Editing an antibody Fv against a DUF1330 protein

The target was a DUF1330 domain-containing protein from Pseudomonadota, or possibly one domain of it. The site combined a largely charged helical face with a neighbouring strand.

Target sequence: MVAYWIAALSADDMKPLEDYAKQARVAVDKYGGRSLSRLGRFKLLEGEFIGDKMAVIEFDSMEQAVACYNSPEYQKAKALRDGKTEGLFFVVEETD

Starting Fv: VH: EVQLVQSGAEVKKPGSSVKVSCKASGGTLSNYYVSWVRQAPGQGLEWMGGINVGNGATNYAQKFQGRVTITADESTSTAYMELSSLRSEDTAVYYCARPNSDDDPQSMDSWGQGTLVTVSS VL: NFMLTQPHSVSESPGKTVTISCTRSSGSFGIYFVYWYQQRPGSAPTTVIYRDDERPSGVPDRFSGSIDSSSNSASLTISGLKTEDEADYYCQSDDSRLRKIVFGGGTKLTVL

Backbone model:
Amino acid sequence: MVAYWIAALSADDMKPLEDYAKQARVAVDKYGGRSLSRLGRFKLLEGEFIGDKMAVIEFDSMEQAVACYNSPEYQKAKALRDGKTEGLFFVVEETD
Amino acid sequence: EVQLVQSGAEVKKPGSSVKVSCKASGGTLSNYYVSWVRQAPGQGLEWMGGINVGNGATNYAQKFQGRVTITADESTSTAYMELSSLRSEDTAVYYCARPNSDDDPQSMDSWGQGTLVTVSS
Amino acid sequence: NFMLTQPHSVSESPGKTVTISCTRSSGSFGIYFVYWYQQRPGSAPTTVIYRDDERPSGVPDRFSGSIDSSSNSASLTISGLKTEDEADYYCQSDDSRLRKIVFGGGTKLTVL
Repeated sequence: MVAYWIAALSADDMKPLEDYAKQARVAVDKYGGRSLSRLGRFKLLEGEFIGDKMAVIEFDSMEQAVACYNSPEYQKAKALRDGKTEGLFFVVEETD
Repeated sequence: EVQLVQSGAEVKKPGSSVKVSCKASGGTLSNYYVSWVRQAPGQGLEWMGGINVGNGATNYAQKFQGRVTITADESTSTAYMELSSLRSEDTAVYYCARPNSDDDPQSMDSWGQGTLVTVSS
Repeated sequence: NFMLTQPHSVSESPGKTVTISCTRSSGSFGIYFVYWYQQRPGSAPTTVIYRDDERPSGVPDRFSGSIDSSSNSASLTISGLKTEDEADYYCQSDDSRLRKIVFGGGTKLTVL
């Protein structure tokens, strides 16, 4: 089952977020992720939410998406945004 | 070290099709992204498209959408590029290329020797 | 979707330094990698820089790459020019969302 890696992030300074996104691509490519939106414009239609940039990445499976997140390559990239970004990051499985 | 060996030069008439092969030896195409790039005489490099050999997914440059078909056969470690409705402007050397690493589909590190396709009336 | 623009030609003397530019028309080099390829006449291209500024094994350290996000440009810098560096140079980048790859128009380097 295809799975979607979804992150909605905000930062006071775009530089750490861009550096993170560029390095995170190394992990995403390694685990076969397919970028659908990469720091895309985000518009909140209702509710409350922290984040104004969105990443949506398709993986062949939930297991691959989670393996990518836990990989050394991704964790190295994540360190570039430690303490500099806020938001939500989760994986959701496609349904038929 | 992988070597990419392409099929031989071809002379084609306008309106026909050509299918160029690219066979890996000393390595594999499995799990690699294979790109096809052409170069007309005296011109620059032009990406045509590529295929993820692992899952068969293809991507094509807009210019070639509808005329190019890229396929692969894992059992023979061979990728193919077929270009239809040939015109004189399609006269070029056609290359296949593969990254050194399967985690970098953008990279083009191992190149085939090139296949000259001449389209003339 | 996007284009990469390079100067048609550059020239410089042996021992000097040359910089070849690559400007991206849309989408930021801050989030898209650039690769650089060298092509000598009659040969297939070879990689001299991958992922902005990394050198493959066997490429001399006088080749370097850089990004300027404010001008949305990438640069290949070759110091200590040698006559063997005379070649065509191409930048390459992509749009990872659409997985489309684009080459620059190429730059002919002449070493005089």

Residues are numbered sequentially along each chain, without an antibody numbering scheme. All structures and binding effects described here were predicted by computation, and none was measured in a laboratory.

In the starting model, the light-chain (VL) loops and CDR-H3 of the heavy chain (VH) met the target helix at Glu18, Lys22, Arg25, Val26, Asp29 and Lys30. VL also reached the target strand at Ser35, Leu36 and Arg38. Each trial was built on and compared with the baseline, meaning the best design so far, and edits were carried forward only when they improved on it.

1. VH D102E, in CDR-H3, was inferior to the baseline by the score. VH Asp102 had made no consistent contact with the target, and glutamate kept its charge while adding a methylene group. Even so, the variant could not be placed reliably on the target, a result the contacts did not explain.

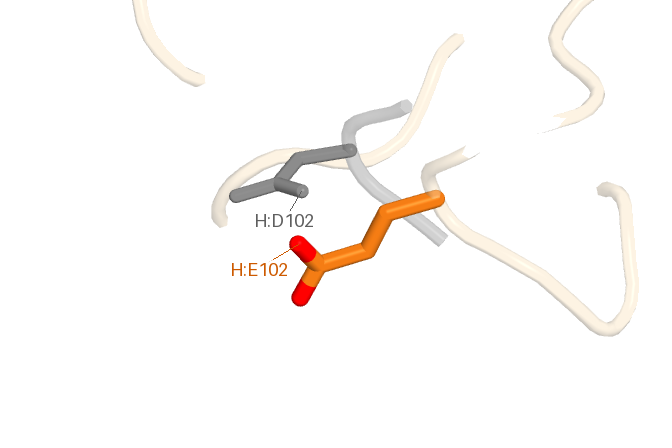
VH D102E is shown with the old side chain gray and the new one orange; target residues, blue in close-ups, were too distant to draw here. In every panel, a dashed line is a polar contact in that particular model; a bond that most other predictions lack is treated as absent in the text.

2. VL I31K, in CDR-L1, proved far inferior by the score. VL Ile31 had rested against target Glu18 and formed a backbone hydrogen bond with target Arg38. With lysine there was no dependable model of the complex. Although lysine could in principle pair with Glu18, its charge may have been unwelcome near target Lys22 and Arg38.

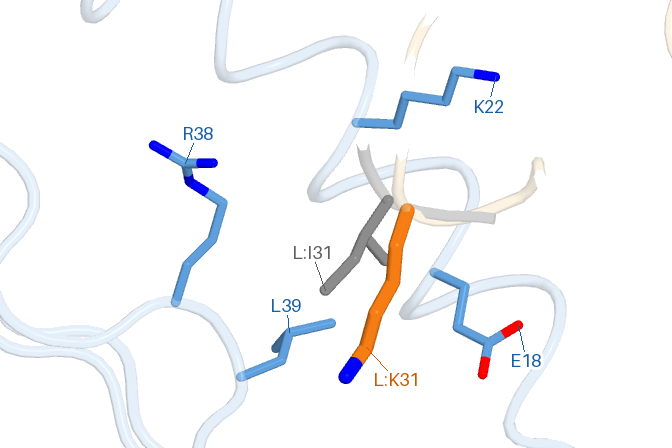
VL I31K is shown with target Glu18, Lys22, Arg38 and Leu39.

3. VH A57I, in CDR-H2, scored about level with the baseline and was not kept. Neither alanine nor the larger isoleucine touched the target consistently. Elsewhere, packing was lost between VL Phe33 and target Val26 and between VL Arg97 and target Ser35, apparently at little cost.

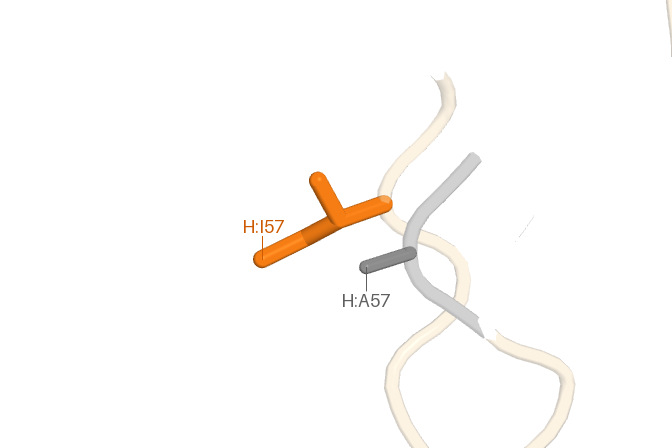
VH A57I is shown with no target residue near enough to draw.

4. VL F33R + VL R99Y, in CDR-L1 and CDR-L3, gave a far inferior score. VL Phe33 had lain against target Lys22, Arg25 and Val26, whereas VL Arg99 had only grazed target Asp29 and Gly33. The variant had no reliable placement. An aromatic ring can cover the hydrocarbon stems of basic residues, where arginine risks repulsion, but the two edits' effects were not separated.

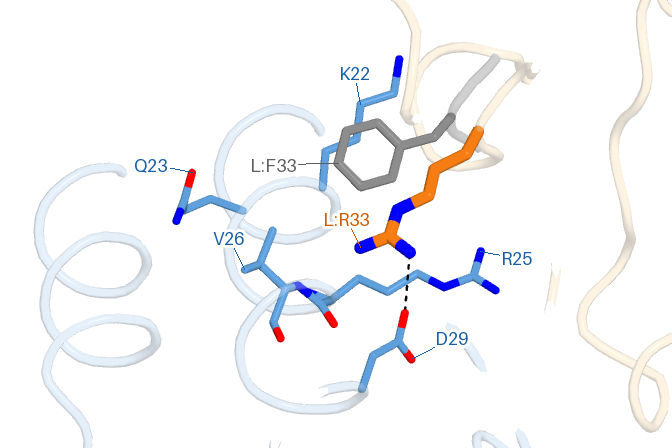
VL F33R is shown with target Lys22, Gln23, Arg25, Val26 and Asp29.

5. With VH N55D + VL R51K, in CDR-H2 and CDR-L2, the design was far inferior by the score. VH Asn55 had brushed target Arg34, and VL Arg51 had leaned on target Val26. Aspartate near an arginine looks reasonable, and lysine preserves charge, yet the modelled complex became uncertain. Losing the broad guanidinium group of VL Arg51 may have mattered, as may the added acid.

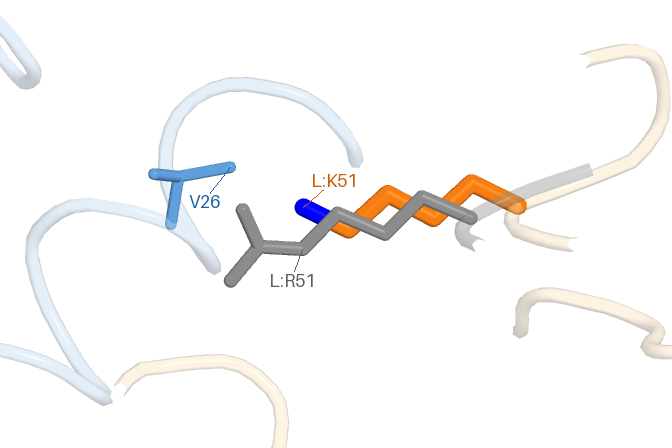
VL R51K is shown beside target Val26.

6. VH D103H + VL I31H, in CDR-H3 and CDR-L1, was also far inferior. VH Asp103 had packed against target Lys30, while VL Ile31 had contacted target Glu18 and Arg38. No trustworthy contacts emerged for the histidines. One removed a negative charge beside a lysine and the other replaced an aliphatic group with a polar ring, so either could have been responsible.

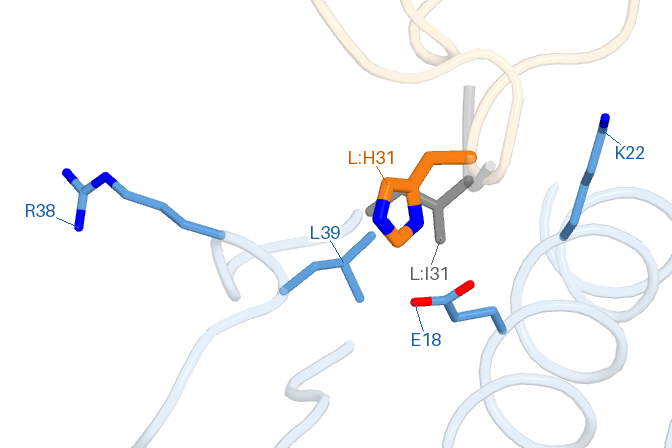
VL I31H is shown with target Glu18, Lys22, Arg38 and Leu39.

7. The score rated VL G30D + VL D94E, in CDR-L1 and CDR-L3, far inferior to the baseline. VL Gly30 had lightly touched target Glu18 and Lys22, and VL Asp94 had formed a salt bridge with target Arg25. The variant's position on the target was unresolved. An acid near Glu18, reduced loop freedom or an altered salt bridge might each have contributed.

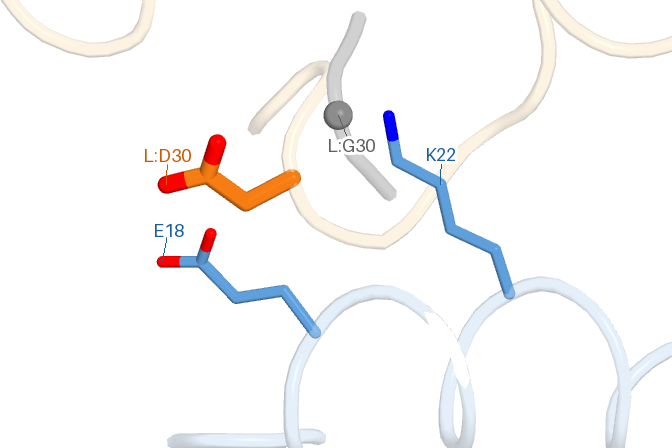
VL G30D is shown with target Glu18 and Lys22.

8. VL I31P came out far inferior by the score. The isoleucine's packing against target Glu18 and backbone hydrogen bond with target Arg38 gave way to an uncertain complex. Proline restricts the backbone and lacks an amide hydrogen, so it may have distorted a part of CDR-L1 that relied on main-chain contacts.

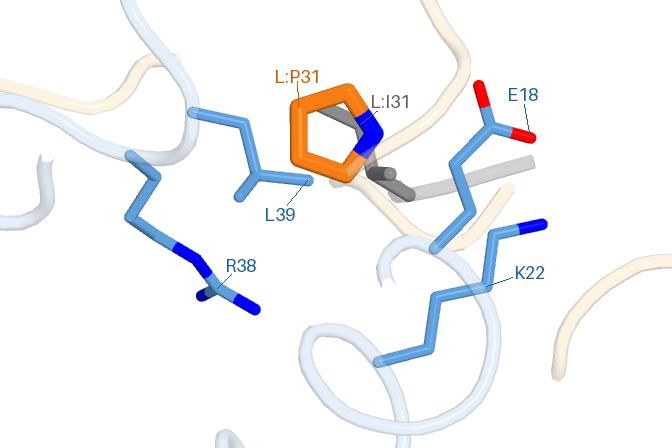
VL I31P is shown with target Glu18, Lys22, Arg38 and Leu39.

9. VH D103Q, in CDR-H3, yielded an inferior score. The aspartate had sat against target Lys30, and with the longer, neutral glutamine the Fv could not be positioned with confidence. Although the original contact was packing and not a salt bridge, a short acid may have suited the nearby positive charge.

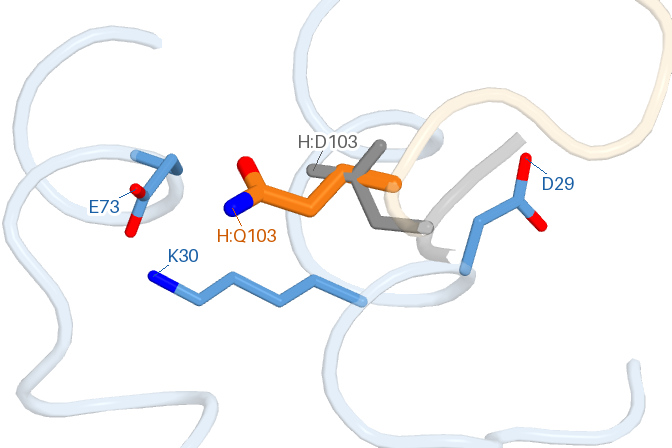
VH D103Q is shown with target Asp29, Lys30 and Glu73.

10. VH Q106E + VL I31W, in CDR-H3 and CDR-L1, was far inferior by the score. VH Gln106 had hydrogen-bonded to target Arg25. Glutamate could in principle have made that a salt bridge, but no credible arrangement emerged. Tryptophan may have been too bulky for the isoleucine's place by target Glu18 and Arg38, though neither edit was tested alone.

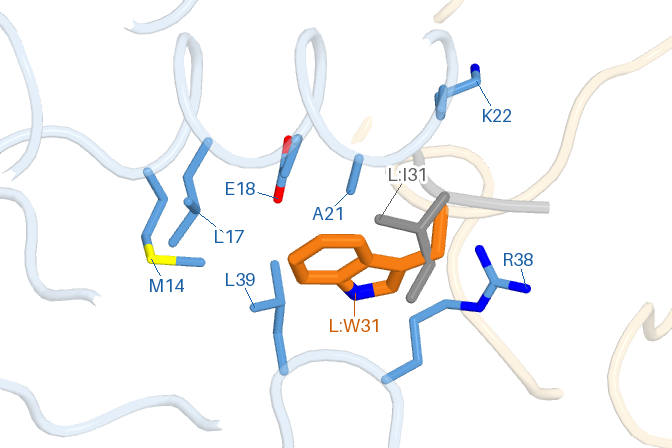
VL I31W is shown with target residues including Glu18, Ala21, Lys22 and Arg38.

11. VL D94E, now alone, was inferior by the score. The aspartate in CDR-L3 had paired with target Arg25, whereas glutamate left the complex poorly defined. Since the charge was unchanged, the salt bridge probably depended on side-chain length. The setback was smaller than in trial 7, suggesting that VL G30D had added harm there.

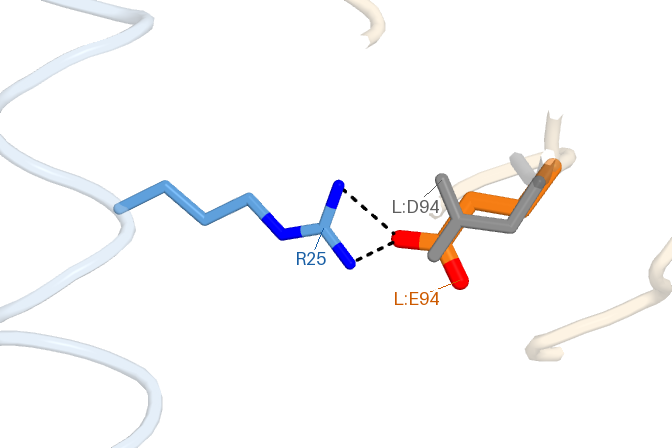
VL D94E is shown beside target Arg25.

12. VL I31D + VL D52Q, in CDR-L1 and CDR-L2, produced a far inferior score. The first edit put an acid where isoleucine had touched target Glu18, and the second neutralised the salt-bridge partner of target Lys22. Both were plausible electrostatic penalties, but the pair gave no reliable structure and the blame could not be divided.

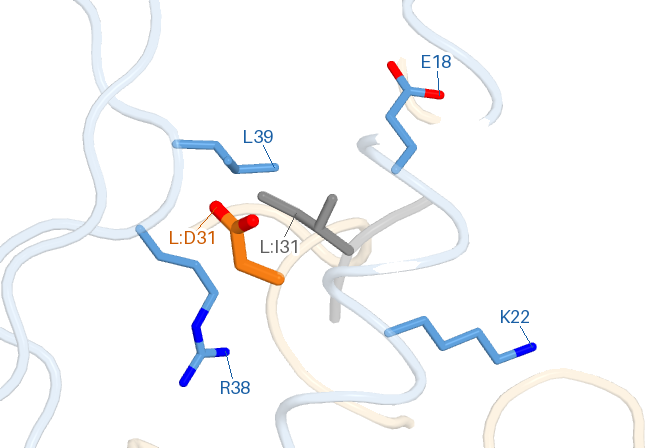
VL I31D is shown with target Glu18, Lys22, Arg38 and Leu39.

13. VH G54F + VL S96G, in CDR-H2 and CDR-L3, was superior by the score and became the baseline. VH Gly54 had lacked a lasting contact, but phenylalanine reached Asp60 in a target loop and packed against it. VL Gly96 gave up the serine's hydrogen bond to target Arg38 and only skimmed that residue and target Arg25. Elsewhere, VL Tyr32 gained a backbone hydrogen bond with target Lys22, VL Arg51 a salt bridge with target Asp29, and VL Arg97 a hydrogen bond to the backbone of target Leu36. The added ring, a more flexible CDR-L3 or both may have helped the Fv settle.

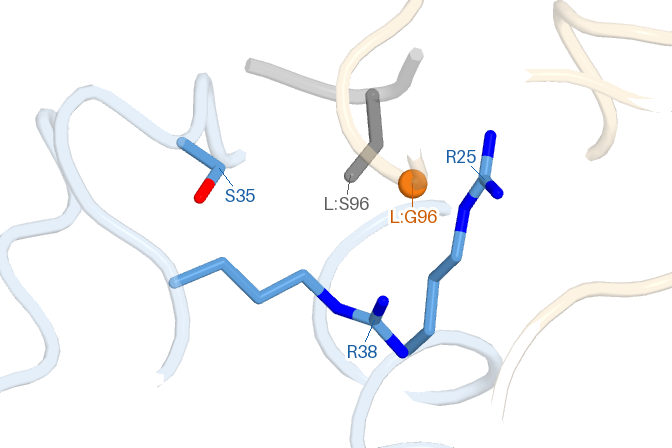
VL S96G is shown with target Arg25, Ser35 and Arg38.

14. Against the new baseline, VH V34T + VL R97P, in CDR-H1 and CDR-L3, was far inferior. VH Val34 had no regular target contact, but VL Arg97 had lain along target Ser35 and Leu36 and hydrogen-bonded to the latter's backbone. The variant could not be placed reliably. Proline lacks arginine's reach and hydrogen-bond donors, making it a plausible cause, although an effect of threonine within VH was not excluded.

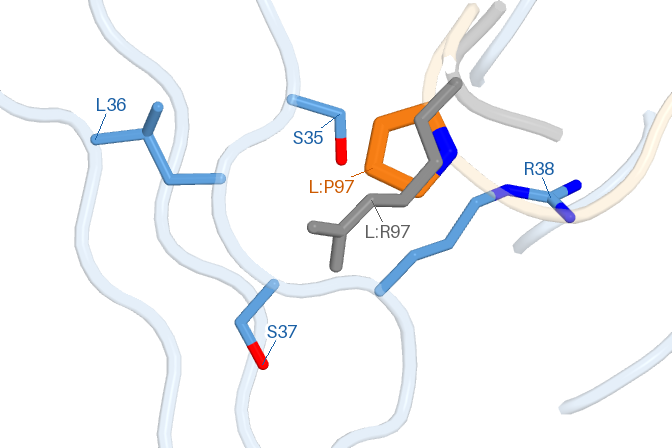
VL R97P, laid onto the earlier design's pose, is shown with target Ser35, Leu36, Ser37 and Arg38.

15. VL I31L, in CDR-L1, proved superior by the score and was carried forward. Leucine kept both the packing against target Glu18 and the backbone hydrogen bond with target Arg38, while the salt bridge from VL Arg51 to target Asp29 disappeared. These contacts did not explain the gain. Unlike the earlier replacements here, leucine preserved isoleucine's size and hydrophobicity, and its different branching may have fitted more comfortably.

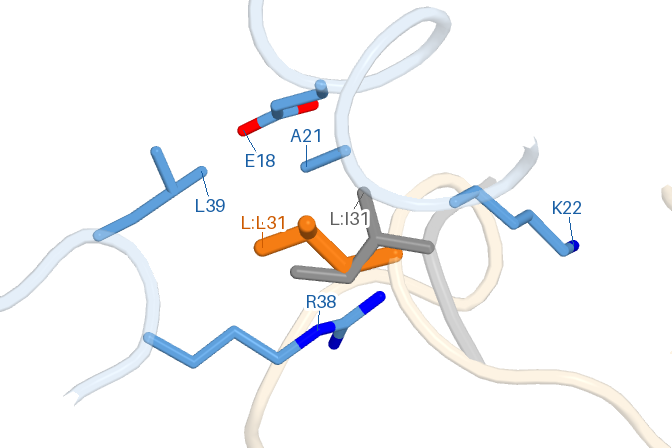
VL I31L is shown with target Glu18, Ala21, Lys22, Arg38 and Leu39.

16. VH Q106R + VL Y32D, in CDR-H3 and CDR-L1, was far inferior to that baseline. Where VH Gln106 had hydrogen-bonded to target Arg25, arginine brought a like charge close to it while pairing with target Asp29. VL Asp32 replaced the tyrosine's backbone hydrogen bond to target Lys22 with salt bridges to target Arg25 and Arg38. The Fv shifted, and VH Asp103, VL Leu31 and VL Phe33 lost their packing against target Lys30, Glu18 and Val26, respectively. Repulsion and lost packing may have outweighed the new ion pairs.

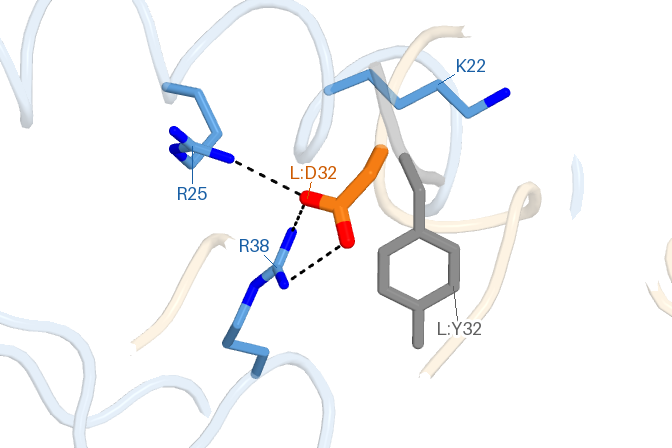
VL Y32D, from the paired edit, is shown with target Lys22, Arg25 and Arg38.

17. VL Y32D by itself was likewise far inferior by the score. The backbone hydrogen bond to target Lys22 again gave way to salt bridges with target Arg25 and Arg38, and the Fv moved. VH Phe54 now touched target Lys30, VH Asn55 hydrogen-bonded to that residue's backbone, and VH Asp103 left it to pair with target Lys76. Meanwhile, VH Gln106 lost its hydrogen bond to target Arg25, and VL Leu31 its packing against target Glu18. This edit alone thus sufficed for a large loss, perhaps because its salt bridges drew the Fv out of a better overall fit.

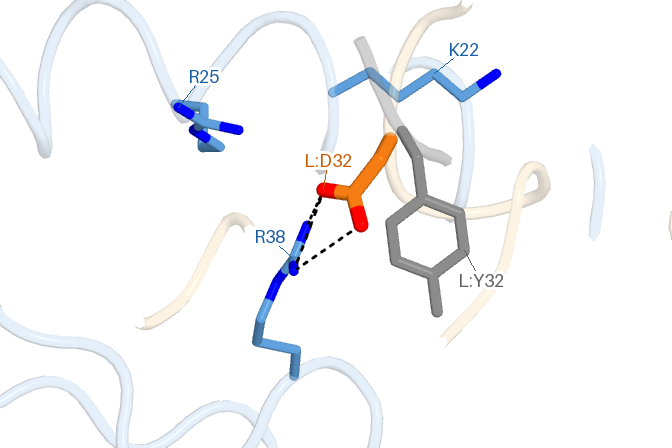
VL Y32D, as a single edit, is shown with target Lys22, Arg25 and Arg38.

The best design came from trial 15 and carried VH G54F + VL I31L + VL S96G. By the score it was far superior to the starting Fv, and its interface was predicted with moderate confidence.

Final Fv: VH: EVQLVQSGAEVKKPGSSVKVSCKASGGTLSNYYVSWVRQAPGQGLEWMGGINVFNGATNYAQKFQGRVTITADESTSTAYMELSSLRSEDTAVYYCARPNSDDDPQSMDSWGQGTLVTVSS VL: NFMLTQPHSVSESPGKTVTISCTRSSGSFGLYFVYWYQQRPGSAPTTVIYRDDERPSGVPDRFSGSIDSSSNSASLTISGLKTEDEADYYCQSDDGRLRKIVFGGGTKLTVL

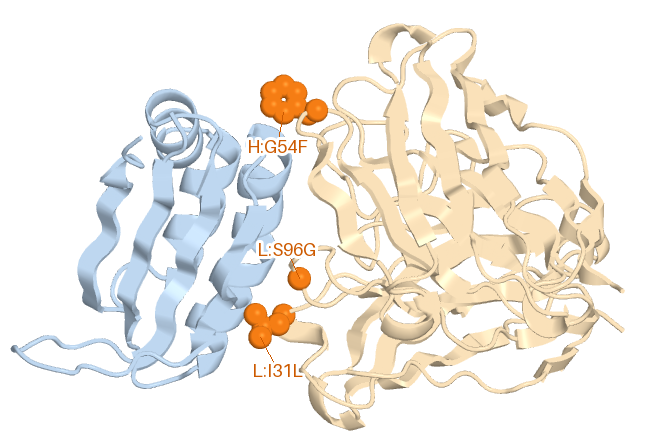
The final complex is shown with the target pale blue, the Fv pale orange and the side chains that differ from the start as orange spheres.

The predictions favoured a binder that met the target helix with both packing and precisely placed polar groups. Leucine was preferred at VL position 31, against target Glu18, and aromatic VL Phe33 covered target Lys22, Arg25 and Val26. Short acids served at VL Asp52, VL Asp94 and VH Asp103, facing target Lys22, Arg25 and Lys30, respectively. Neutral VH Gln106 hydrogen-bonded to target Arg25, while the long side chains of VL Arg51 and VL Arg97 met target Val26 and the strand. Among these preferences, single edits supported those at VL 31, VL 94 and VH 103. VH Phe54 and VL Gly96 were favoured as a pair.

The predictions argued against lysine or proline at VL 31 and, less directly, against acidic or aromatic residues there. They also disfavoured lengthening VL Asp94, replacing VH Asp103 with glutamine and exchanging VL Tyr32 for aspartate. For predicted binding to this charged site, preserving the overall fit appeared to matter more than adding salt bridges.